# A nanobody against a PemK-like toxin: reading the interface one mutation at a time

We start on the target's surface. The nanobody covers a patch where strands carrying Ile34, Val36, Phe43 and Phe81 meet a helix carrying Leu106, Ala110, Leu113 and Lys114. The patch is greasy in the middle, with Arg37, Arg107 and Arg117 adding positive charge around it. The target is a PemK-like, MazF-like toxin from a Pseudovibrio species, the toxin half of a toxin-antitoxin pair.

Every structure here is a computed model, and every effect on binding is a computer's prediction, not a laboratory measurement.

Target sequence: MRQGDLFQYRYLWAYQAKRGEEAGRKSRPCCLVIKVRDQLALFPCTTQEPEGRGRIYLEIPDLERKRANLDTRSFIVLDEFNIVRDGQLYDFESLRPQGQFSEQFLRKIARVLKDARAEKRQIQNTHRT

Starting nanobody sequence: QVQLVESGGGLVQAGGSLRLSCAASGRTDSIAAAGWFRQAPGKEREIVGAIYSILGITYYADSVRGRVTISRDYAQNTVYLQMNSLKPEDTAVYYCAATDFFFLQGVTLPEGYDYWGQGTQVTVSS

Co-folded model of the target and the binder:
Amino acid sequence: MRQGDLFQYRYLWAYQAKRGEEAGRKSRPCCLVIKVRDQLALFPCTTQEPEGRGRIYLEIPDLERKRANLDTRSFIVLDEFNIVRDGQLYDFESLRPQGQFSEQFLRKIARVLKDARAEKRQIQNTHRT
Amino acid sequence: QVQLVESGGGLVQAGGSLRLSCAASGRTDSIAAAGWFRQAPGKEREIVGAIYSILGITYYADSVRGRVTISRDYAQNTVYLQMNSLKPEDTAVYYCAATDFFFLQGVTLPEGYDYWGQGTQVTVSS
């Protein structure tokens, strides 16, 4: 698994986790943005532009969308993510990535995350077990 | 540029606790990751723990897992290393390190860090 890889993953949204849900309802494309040894930070993609003031996201450029095998106009949500350990990969449909974002797009994602931290905006993490 | 200054080292009895501080100044908003390393005489510098500050993801070396906690205070631009249940083998010079490179794959490797403090001595007596 490499940084920038996309996987079909049963992502658990922060609002679902707050309600006590322990598993995501459906698989969706998720990007592995950061890998720290056995810890994987997965950020979800969606075809619906996130609504609400203060949401952090990027529209995925067409070339990146093609690299990622996303058929439809898509967004990556950056104000929340799931942390998964490599011993707990049962929420992946496949451990083979469906596609990969370029290093250039990953640097843009990193910039958005750095700016959000500097502005003290909240980025929610959900530890998967 | 970023400057790092460690403090909080000293002499402590085995079983004791110590909190090391790493004060950062300069362009601290660019720091993506910070780490604590240590070096005993005649040994190579080794990782103790690291934090990906942007996302709050932490890593700890197996030799200290469960005994140390790394954290960051963004208001004071300071990274802490809380060490508990200290052992004589923890005796070393402790270094704070940081990098503005977000995608550091070698979080345990000194070569992955751009900025270093001068070190603070920790001595654990039996």
């Amino acid at each position: 698994m490499r940084q920038g890889d996309l996987f079909q993953y049963r992502y658990l949204w922060a609002y679902q986790a707050k309600r006590g849900e322990e598993a995501g309802r459906k698989s969706r494309p998720c990007c592995l943005v950061i890998k720290v040894r056995d810890q994987l930070a997965l950020f979800p993609c969606t075809t619906q532009e996130p609504e609400g003031r203060g949401r952090i996201y990027l529209e995925i450029p067409d070339l990146e969308r093609k690299r990622a095998n996303l058929d439809t106009r898509s967004f990556i949500v950056l104000d929340e993510f799931n942390i998964v350990r490599d011993g707990q990969l049962y929420d992946f449909e496949s451990l083979r990535p469906q596609g990969q974002f370029s290093e250039q797009f990953l640097r843009k994602i990193a910039r958005v995350l750095k700016d959000a931290r500097a502005e003290k905006r909240q980025i929610q993490n959900t530890h998967r077990t | 540029q970023v400057q790092l200054v460690e403090s909080g080292g000293g002499l402590v009895q085995a079983g004791g606790s110590l909190r090391l501080s790493c004060a950062a100044s300069g362009r601290t908003d660019s720091i993506a990751a910070a780490g604590w390393f240590r070096q005993a005489p005649g040994k190579e510098r080794e990782i103790v723990g690291a934090i990906y500050s942007i996302l709050g993801i932490t890593y700890y070396a197996d030799s200290v897992r469960g005994r140390v906690t790394i954290s960051r205070d963004y208001a004071q631009n300071t990274v802490y290393l809380q060490m508990n249940s200290l052992k004589p083998e923890d005796t070393a010079v402790y270094y704070c390190a940081a990098t503005d490179f977000f995608f550091l794959q070698g979080v345990t490797l000194p070569e992955g860090y751009d900025y270093w403090g001068q070190g603070t001595q920790v001595t654990v007596s039996s």

Residues are numbered sequentially along each chain. In the starting design, the second binding loop (CDR2) lays Tyr52, Ile54, Leu55 and Ile57 over the patch, while the third (CDR3) brings Phe102 and Phe103 to the helix. This is our first current lead.

## Tyr52Met + Leu55Met

This design pairs two CDR2 mutations, and predicted binding is much weaker. In the lead, Tyr52 covers target Ile34 and Val36, and Leu55 reaches Ile34, Phe43, Phe81 and Leu113. The model cannot place either methionine reliably. Losing the aromatic ring at 52 may matter, but the pair cannot be separated. The lead stays.

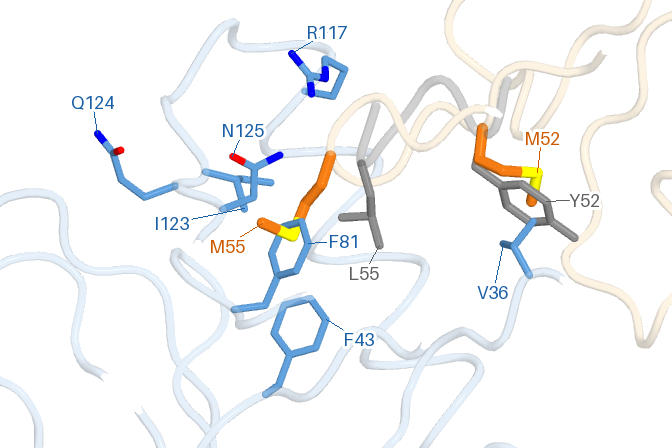
Tyr52Met and Leu55Met laid onto the earlier design's pose, with old side chains gray, new ones orange and target residues, including Val36, Phe43 and Phe81, blue. Only one of the repeated predictions is pictured each time, with dashes for its possible hydrogen bonds; the text goes by what most predictions agree on, which may be fewer bonds.

## Tyr52Thr + Val107Asn

Here a CDR2 and a CDR3 mutation come together, and predicted affinity is lower. Thr52 keeps only a faint touch on Ile34 and Val36, where Tyr52 lay firmly. Position 107 grazes Val36 before and after. Phe102 and Phe103 also lose helix contacts. A small, polar threonine probably covers this greasy spot poorly. We keep the lead.

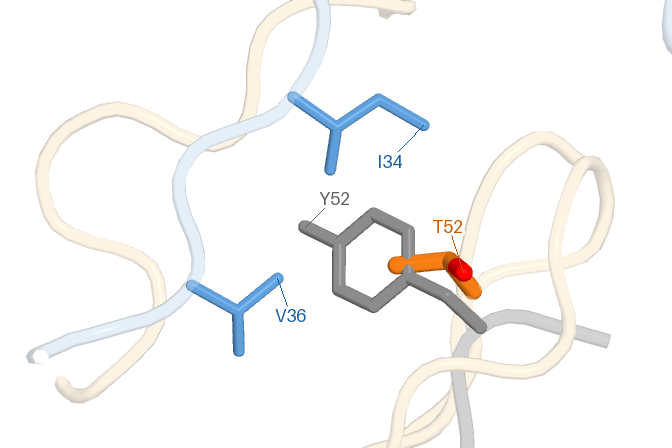
Tyr52Thr beside target residues Ile34 and Val36.

## Phe101Asp

This single CDR3 mutation is expected to enhance affinity. Neither Phe101 nor Asp101 holds a lasting contact with the target, and Leu55 even loses Leu113, so the contacts do not explain the gain. One possibility is that a charged residue is simply more comfortable than an exposed ring. Asp101 is carried forward in the new current lead.

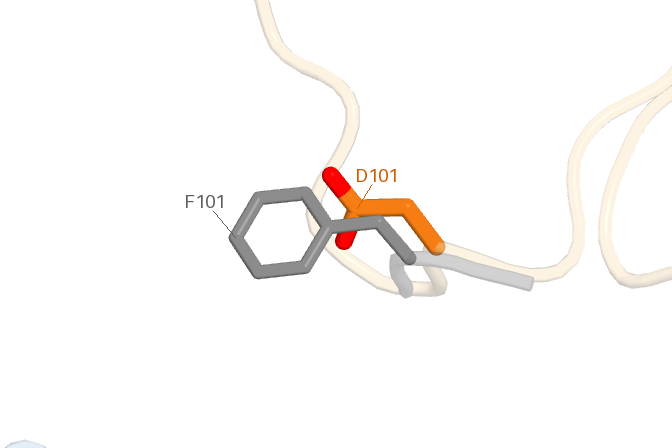
Phe101Asp, with no target residue close enough to be drawn.

## Phe103Tyr

One CDR3 mutation, and it is expected to hurt badly. Phe103 nestles against Ile34, Leu106, Arg107 and Ala110. Tyr103 keeps Leu106 but otherwise turns up against the target's Glu103. The added hydroxyl is the only chemical change, so its polarity probably sits badly in this largely greasy spot. The lead is unchanged.

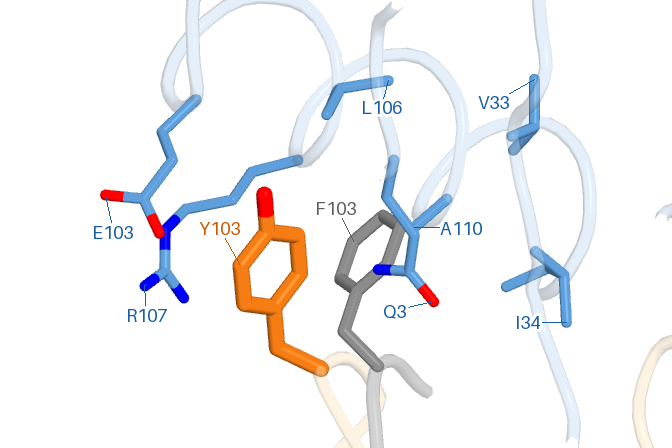
Phe103Tyr near target residues Ile34, Glu103, Leu106, Arg107 and Ala110.

## Phe102Leu

For this neighboring CDR3 mutation, predicted binding is about the same. Phe102 touches Ile34, Ala110, Leu113 and Lys114; Leu102 keeps only Ala110. Meanwhile, Leu55 gains Leu113 and Ile123, and Ile57 gains Ile83. Those new greasy contacts may offset the losses. With no clear gain, the lead keeps Phe102.

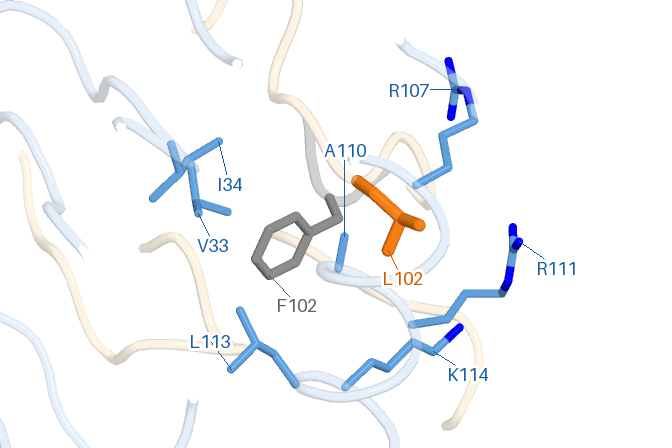
Phe102Leu near target residues Ile34, Ala110, Leu113 and Lys114.

## Tyr52Ser + Phe102Tyr + Phe103Tyr

This triple mutation is expected to reduce affinity severely. The model finds no dependable position for any of the three new side chains, so their contacts cannot be read. All three add polarity or keep it while shrinking the side chain, on a mostly greasy surface. Phe103Tyr alone already costs a great deal; what the other two add is unknown. The lead stands.

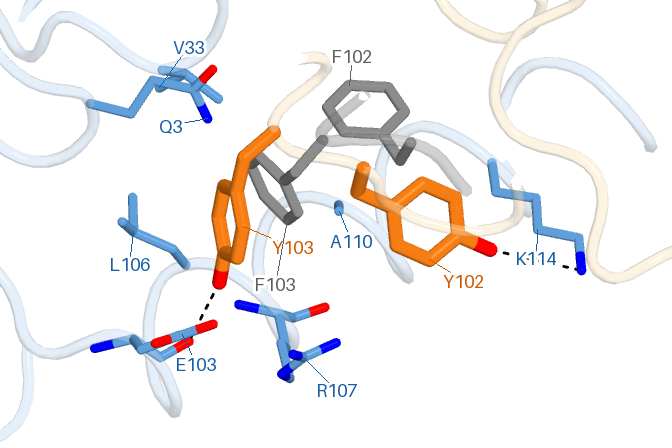
Phe102Tyr and Phe103Tyr near target residues Leu106, Arg107, Ala110 and Lys114.

## Tyr59Asp + Phe102His + Thr108Ile

With one CDR2 and two CDR3 mutations, predicted affinity is far lower. Asp59 swaps Tyr59's contact with Arg37 for a salt bridge, but it also sits near the target's Asp38, a like charge. His102 keeps only Ala110, and Ile108 lets go of Arg37. The repulsion at Asp38 may contribute, though the shares cannot be divided. We return to the lead.

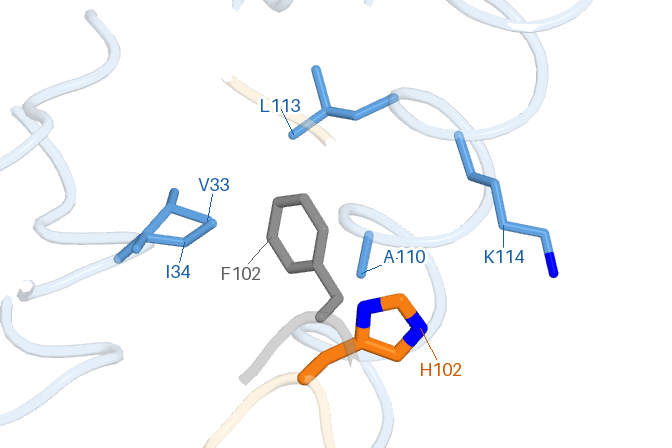
Phe102His near target residues Ile34, Ala110, Leu113 and Lys114.

## Leu55Val + Ile57Arg + Tyr59Glu

Three CDR2 mutations together, and predicted binding is much weaker. The lead's Leu55 meets Ile34, Phe43 and Phe81, Ile57 meets Val36 and Gln39, and Tyr59 meets Arg37. None of the replacements is placed with confidence. A charged arginine among greasy residues is a plausible problem, but not an isolated one. The lead holds.

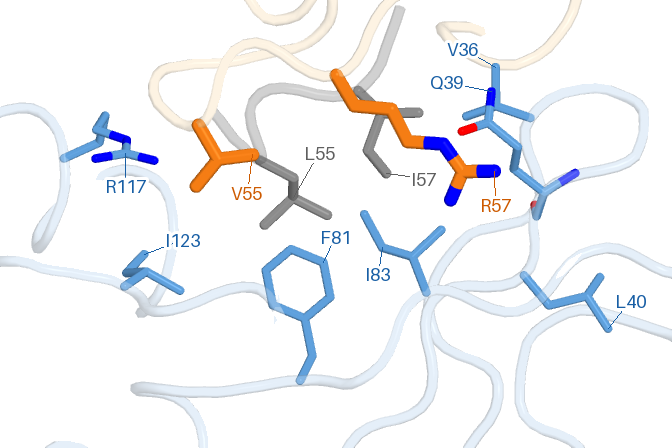
Leu55Val and Ile57Arg laid onto the earlier design's pose, near target residues Val36, Gln39, Phe81 and Ile83.

## Ile54Gln + Phe102Leu + Thr108Val

This mix of CDR2 and CDR3 mutations is expected to hurt, and by a wide margin. Ile54 touches Leu113, Lys114 and Arg117, and its backbone hydrogen-bonds to Arg117; Gln54 keeps only Lys114. Val108 still touches Arg37. Since Phe102Leu alone changes little, suspicion falls on the others, perhaps on polar Gln54 beside Leu113. The lead remains.

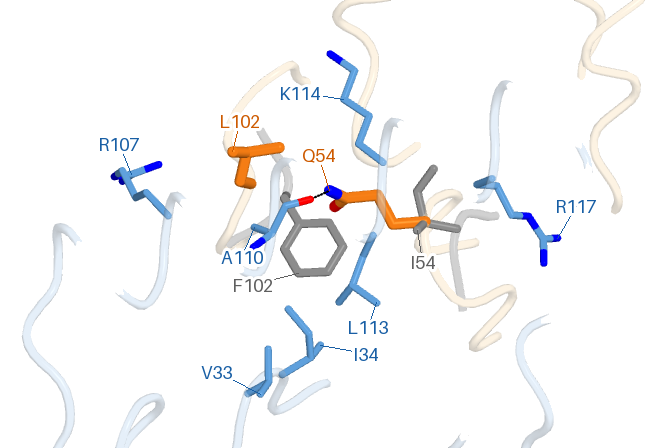
Ile54Gln and Phe102Leu near target residues Ala110, Leu113, Lys114 and Arg117.

## Phe102Leu + Phe103Leu + Thr108Asp

These three CDR3 mutations are expected to help. Leu102 retains all of Phe102's contacts. Leu103 gives up Ile34 but keeps Leu106, Arg107 and Ala110, and its backbone gains a hydrogen bond to Gln3. Asp108 forms a salt bridge with Arg37, a natural match of charges that may contribute. Credit belongs to the set, and all three enter the new current lead.

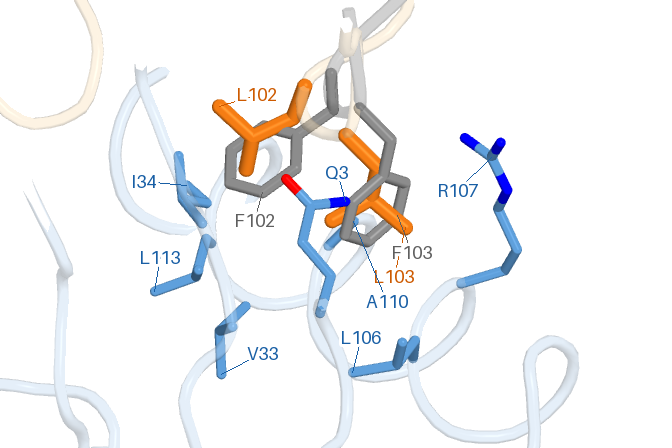
Phe102Leu and Phe103Leu near target residues Gln3, Leu106, Arg107, Ala110 and Leu113.

## Ala33Val + Asp108Pro

Pairing a mutation in the first loop (CDR1) with one in CDR3, this design has higher predicted affinity. Yet position 33 has no lasting target contact before or after, and Pro108 abandons the salt bridge to Arg37. Framework residue Asp62 now makes one instead, which may compensate, but the contacts do not fully explain the gain. Val33 and Pro108 join the lead.

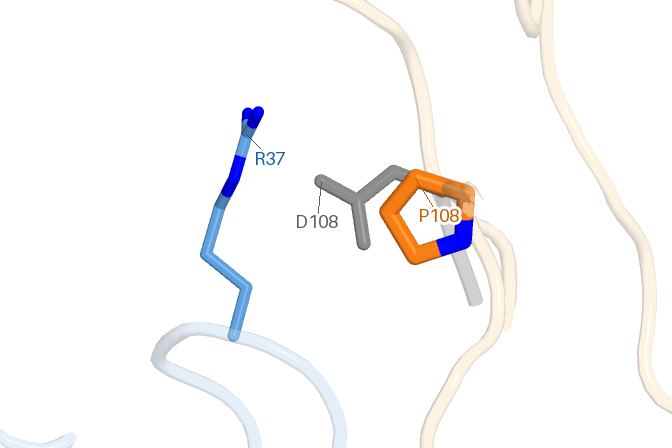
Asp108Pro near target residue Arg37.

## Leu102Gly + Leu103Val

Trimming both CDR3 leucines is expected to reduce affinity drastically. Leu102 touches Ala110 and Leu113; Leu103 covers Leu106, Arg107 and Ala110. Neither replacement is reliably placed. Smaller side chains probably leave this greasy helix surface undercovered, though the two losses are not separated. The leucines stay in the lead.

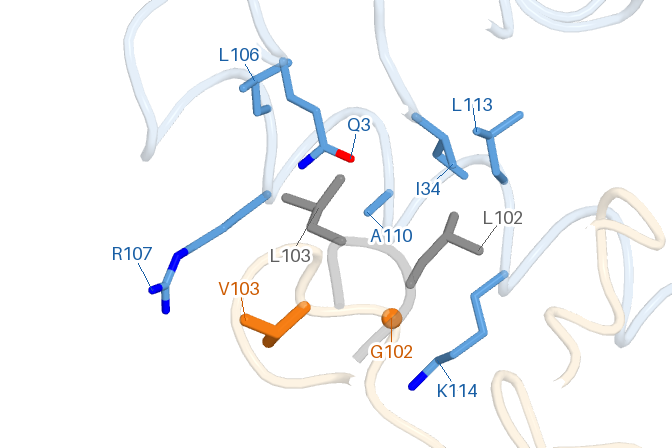
Leu102Gly and Leu103Val near target residues Leu106, Arg107, Ala110 and Leu113.

## Tyr52Phe + Tyr59Glu

With these two CDR2 mutations, predicted binding barely moves. Phe52 keeps Ile34 and Val36, so the ring seems to matter more than the hydroxyl. Glu59 gains a salt bridge with Arg37 and a hydrogen bond to Gln39, but sits near like-charged Asp38; these effects may cancel. The lead is retained.

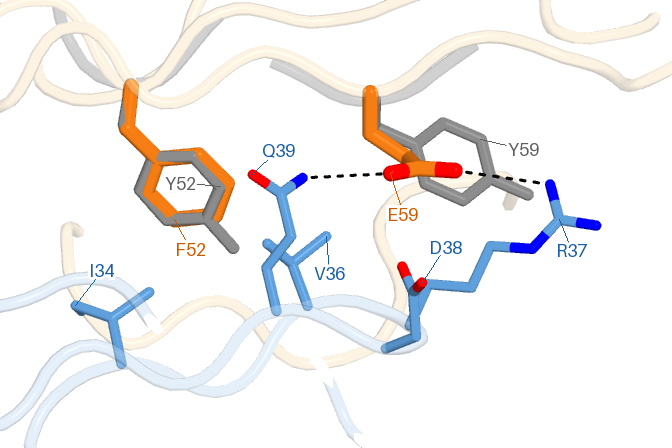
Tyr52Phe and Tyr59Glu near target residues Ile34, Val36, Arg37, Asp38 and Gln39.

## Tyr52Phe + Thr58Gly + Asp100Gly

Again predicted affinity is essentially unchanged, now with two CDR2 mutations and one in CDR3. Phe52 still covers Ile34 and Val36. Positions 58 and 100 keep their hydrogen bonds to Gln39 and Lys114, which makes sense because the backbone makes them, not the side chains. The lead does not change.

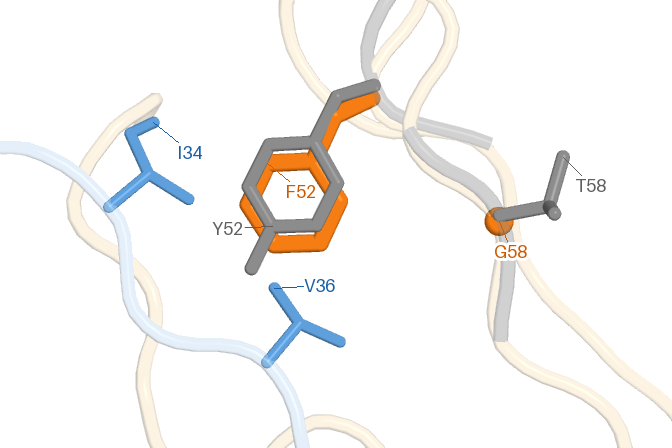
Tyr52Phe and Thr58Gly near target residues Ile34 and Val36.

## Ile31Thr + Tyr52Ser

This CDR1 and CDR2 pair is expected to hurt strongly. Ile31 only grazes Arg117, and Thr31 loses even that. Ser52 drops Ile34 and Val36 altogether. Leu55 and Ile57 pick up contacts with those same two residues, apparently without making up the loss. A small, polar serine is a likely culprit, though the pair is not separated. The lead stays as it is.

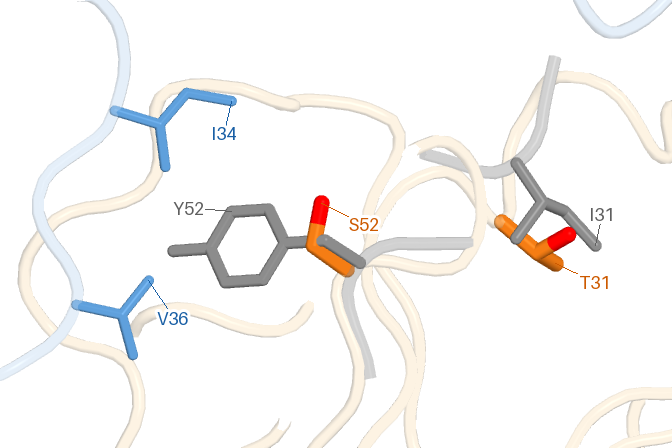
Ile31Thr and Tyr52Ser near target residues Ile34 and Val36.

## The final design

The best design is therefore the one carrying Ala33Val, Phe101Asp, Phe102Leu, Phe103Leu and Thr108Pro. Its predicted binding is far stronger than the starting design's, and its interface is modelled with confidence.

Final nanobody sequence: QVQLVESGGGLVQAGGSLRLSCAASGRTDSIAVAGWFRQAPGKEREIVGAIYSILGITYYADSVRGRVTISRDYAQNTVYLQMNSLKPEDTAVYYCAATDDLLLQGVPLPEGYDYWGQGTQVTVSS

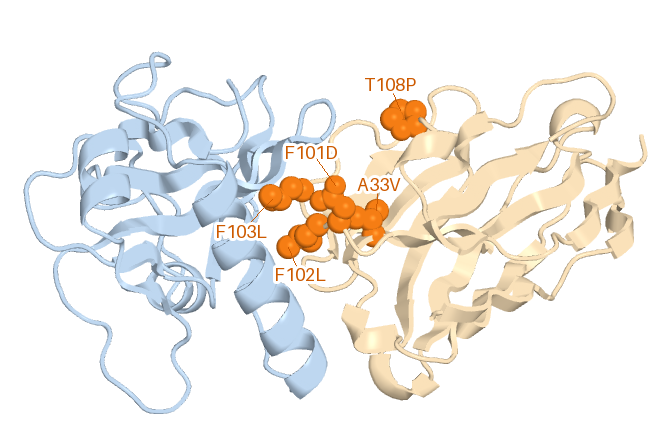
The whole final complex, with the target pale blue, the nanobody pale orange and the side chains that differ from the start shown as orange spheres.

## What this target wants from a binder

The predictions favor an aromatic side chain at binder position 52, over Ile34 and Val36. Phenylalanine does about as well as tyrosine there, while every design with methionine, threonine or serine falls behind, always alongside other mutations.

Against the helix, they favor greasy, well-sized side chains at 102 and 103. Leucine suits both, tyrosine at 103 is clearly disfavored, and the glycine and valine pair seems too small. At 54, 55 and 57, keeping the original greasy residues looks prudent, though no mutation there was tested alone.

Arg37 welcomes a negative partner, but Asp38 next door makes acids at 59 a mixed bargain. Position 108 accepts aspartate or proline within improved designs, so a salt bridge from that exact spot is not essential. At 58 and 100, the backbone does the work, and glycine appears tolerable. Finally, Phe101Asp is a reminder that a mutation can be expected to help without any contact that explains why.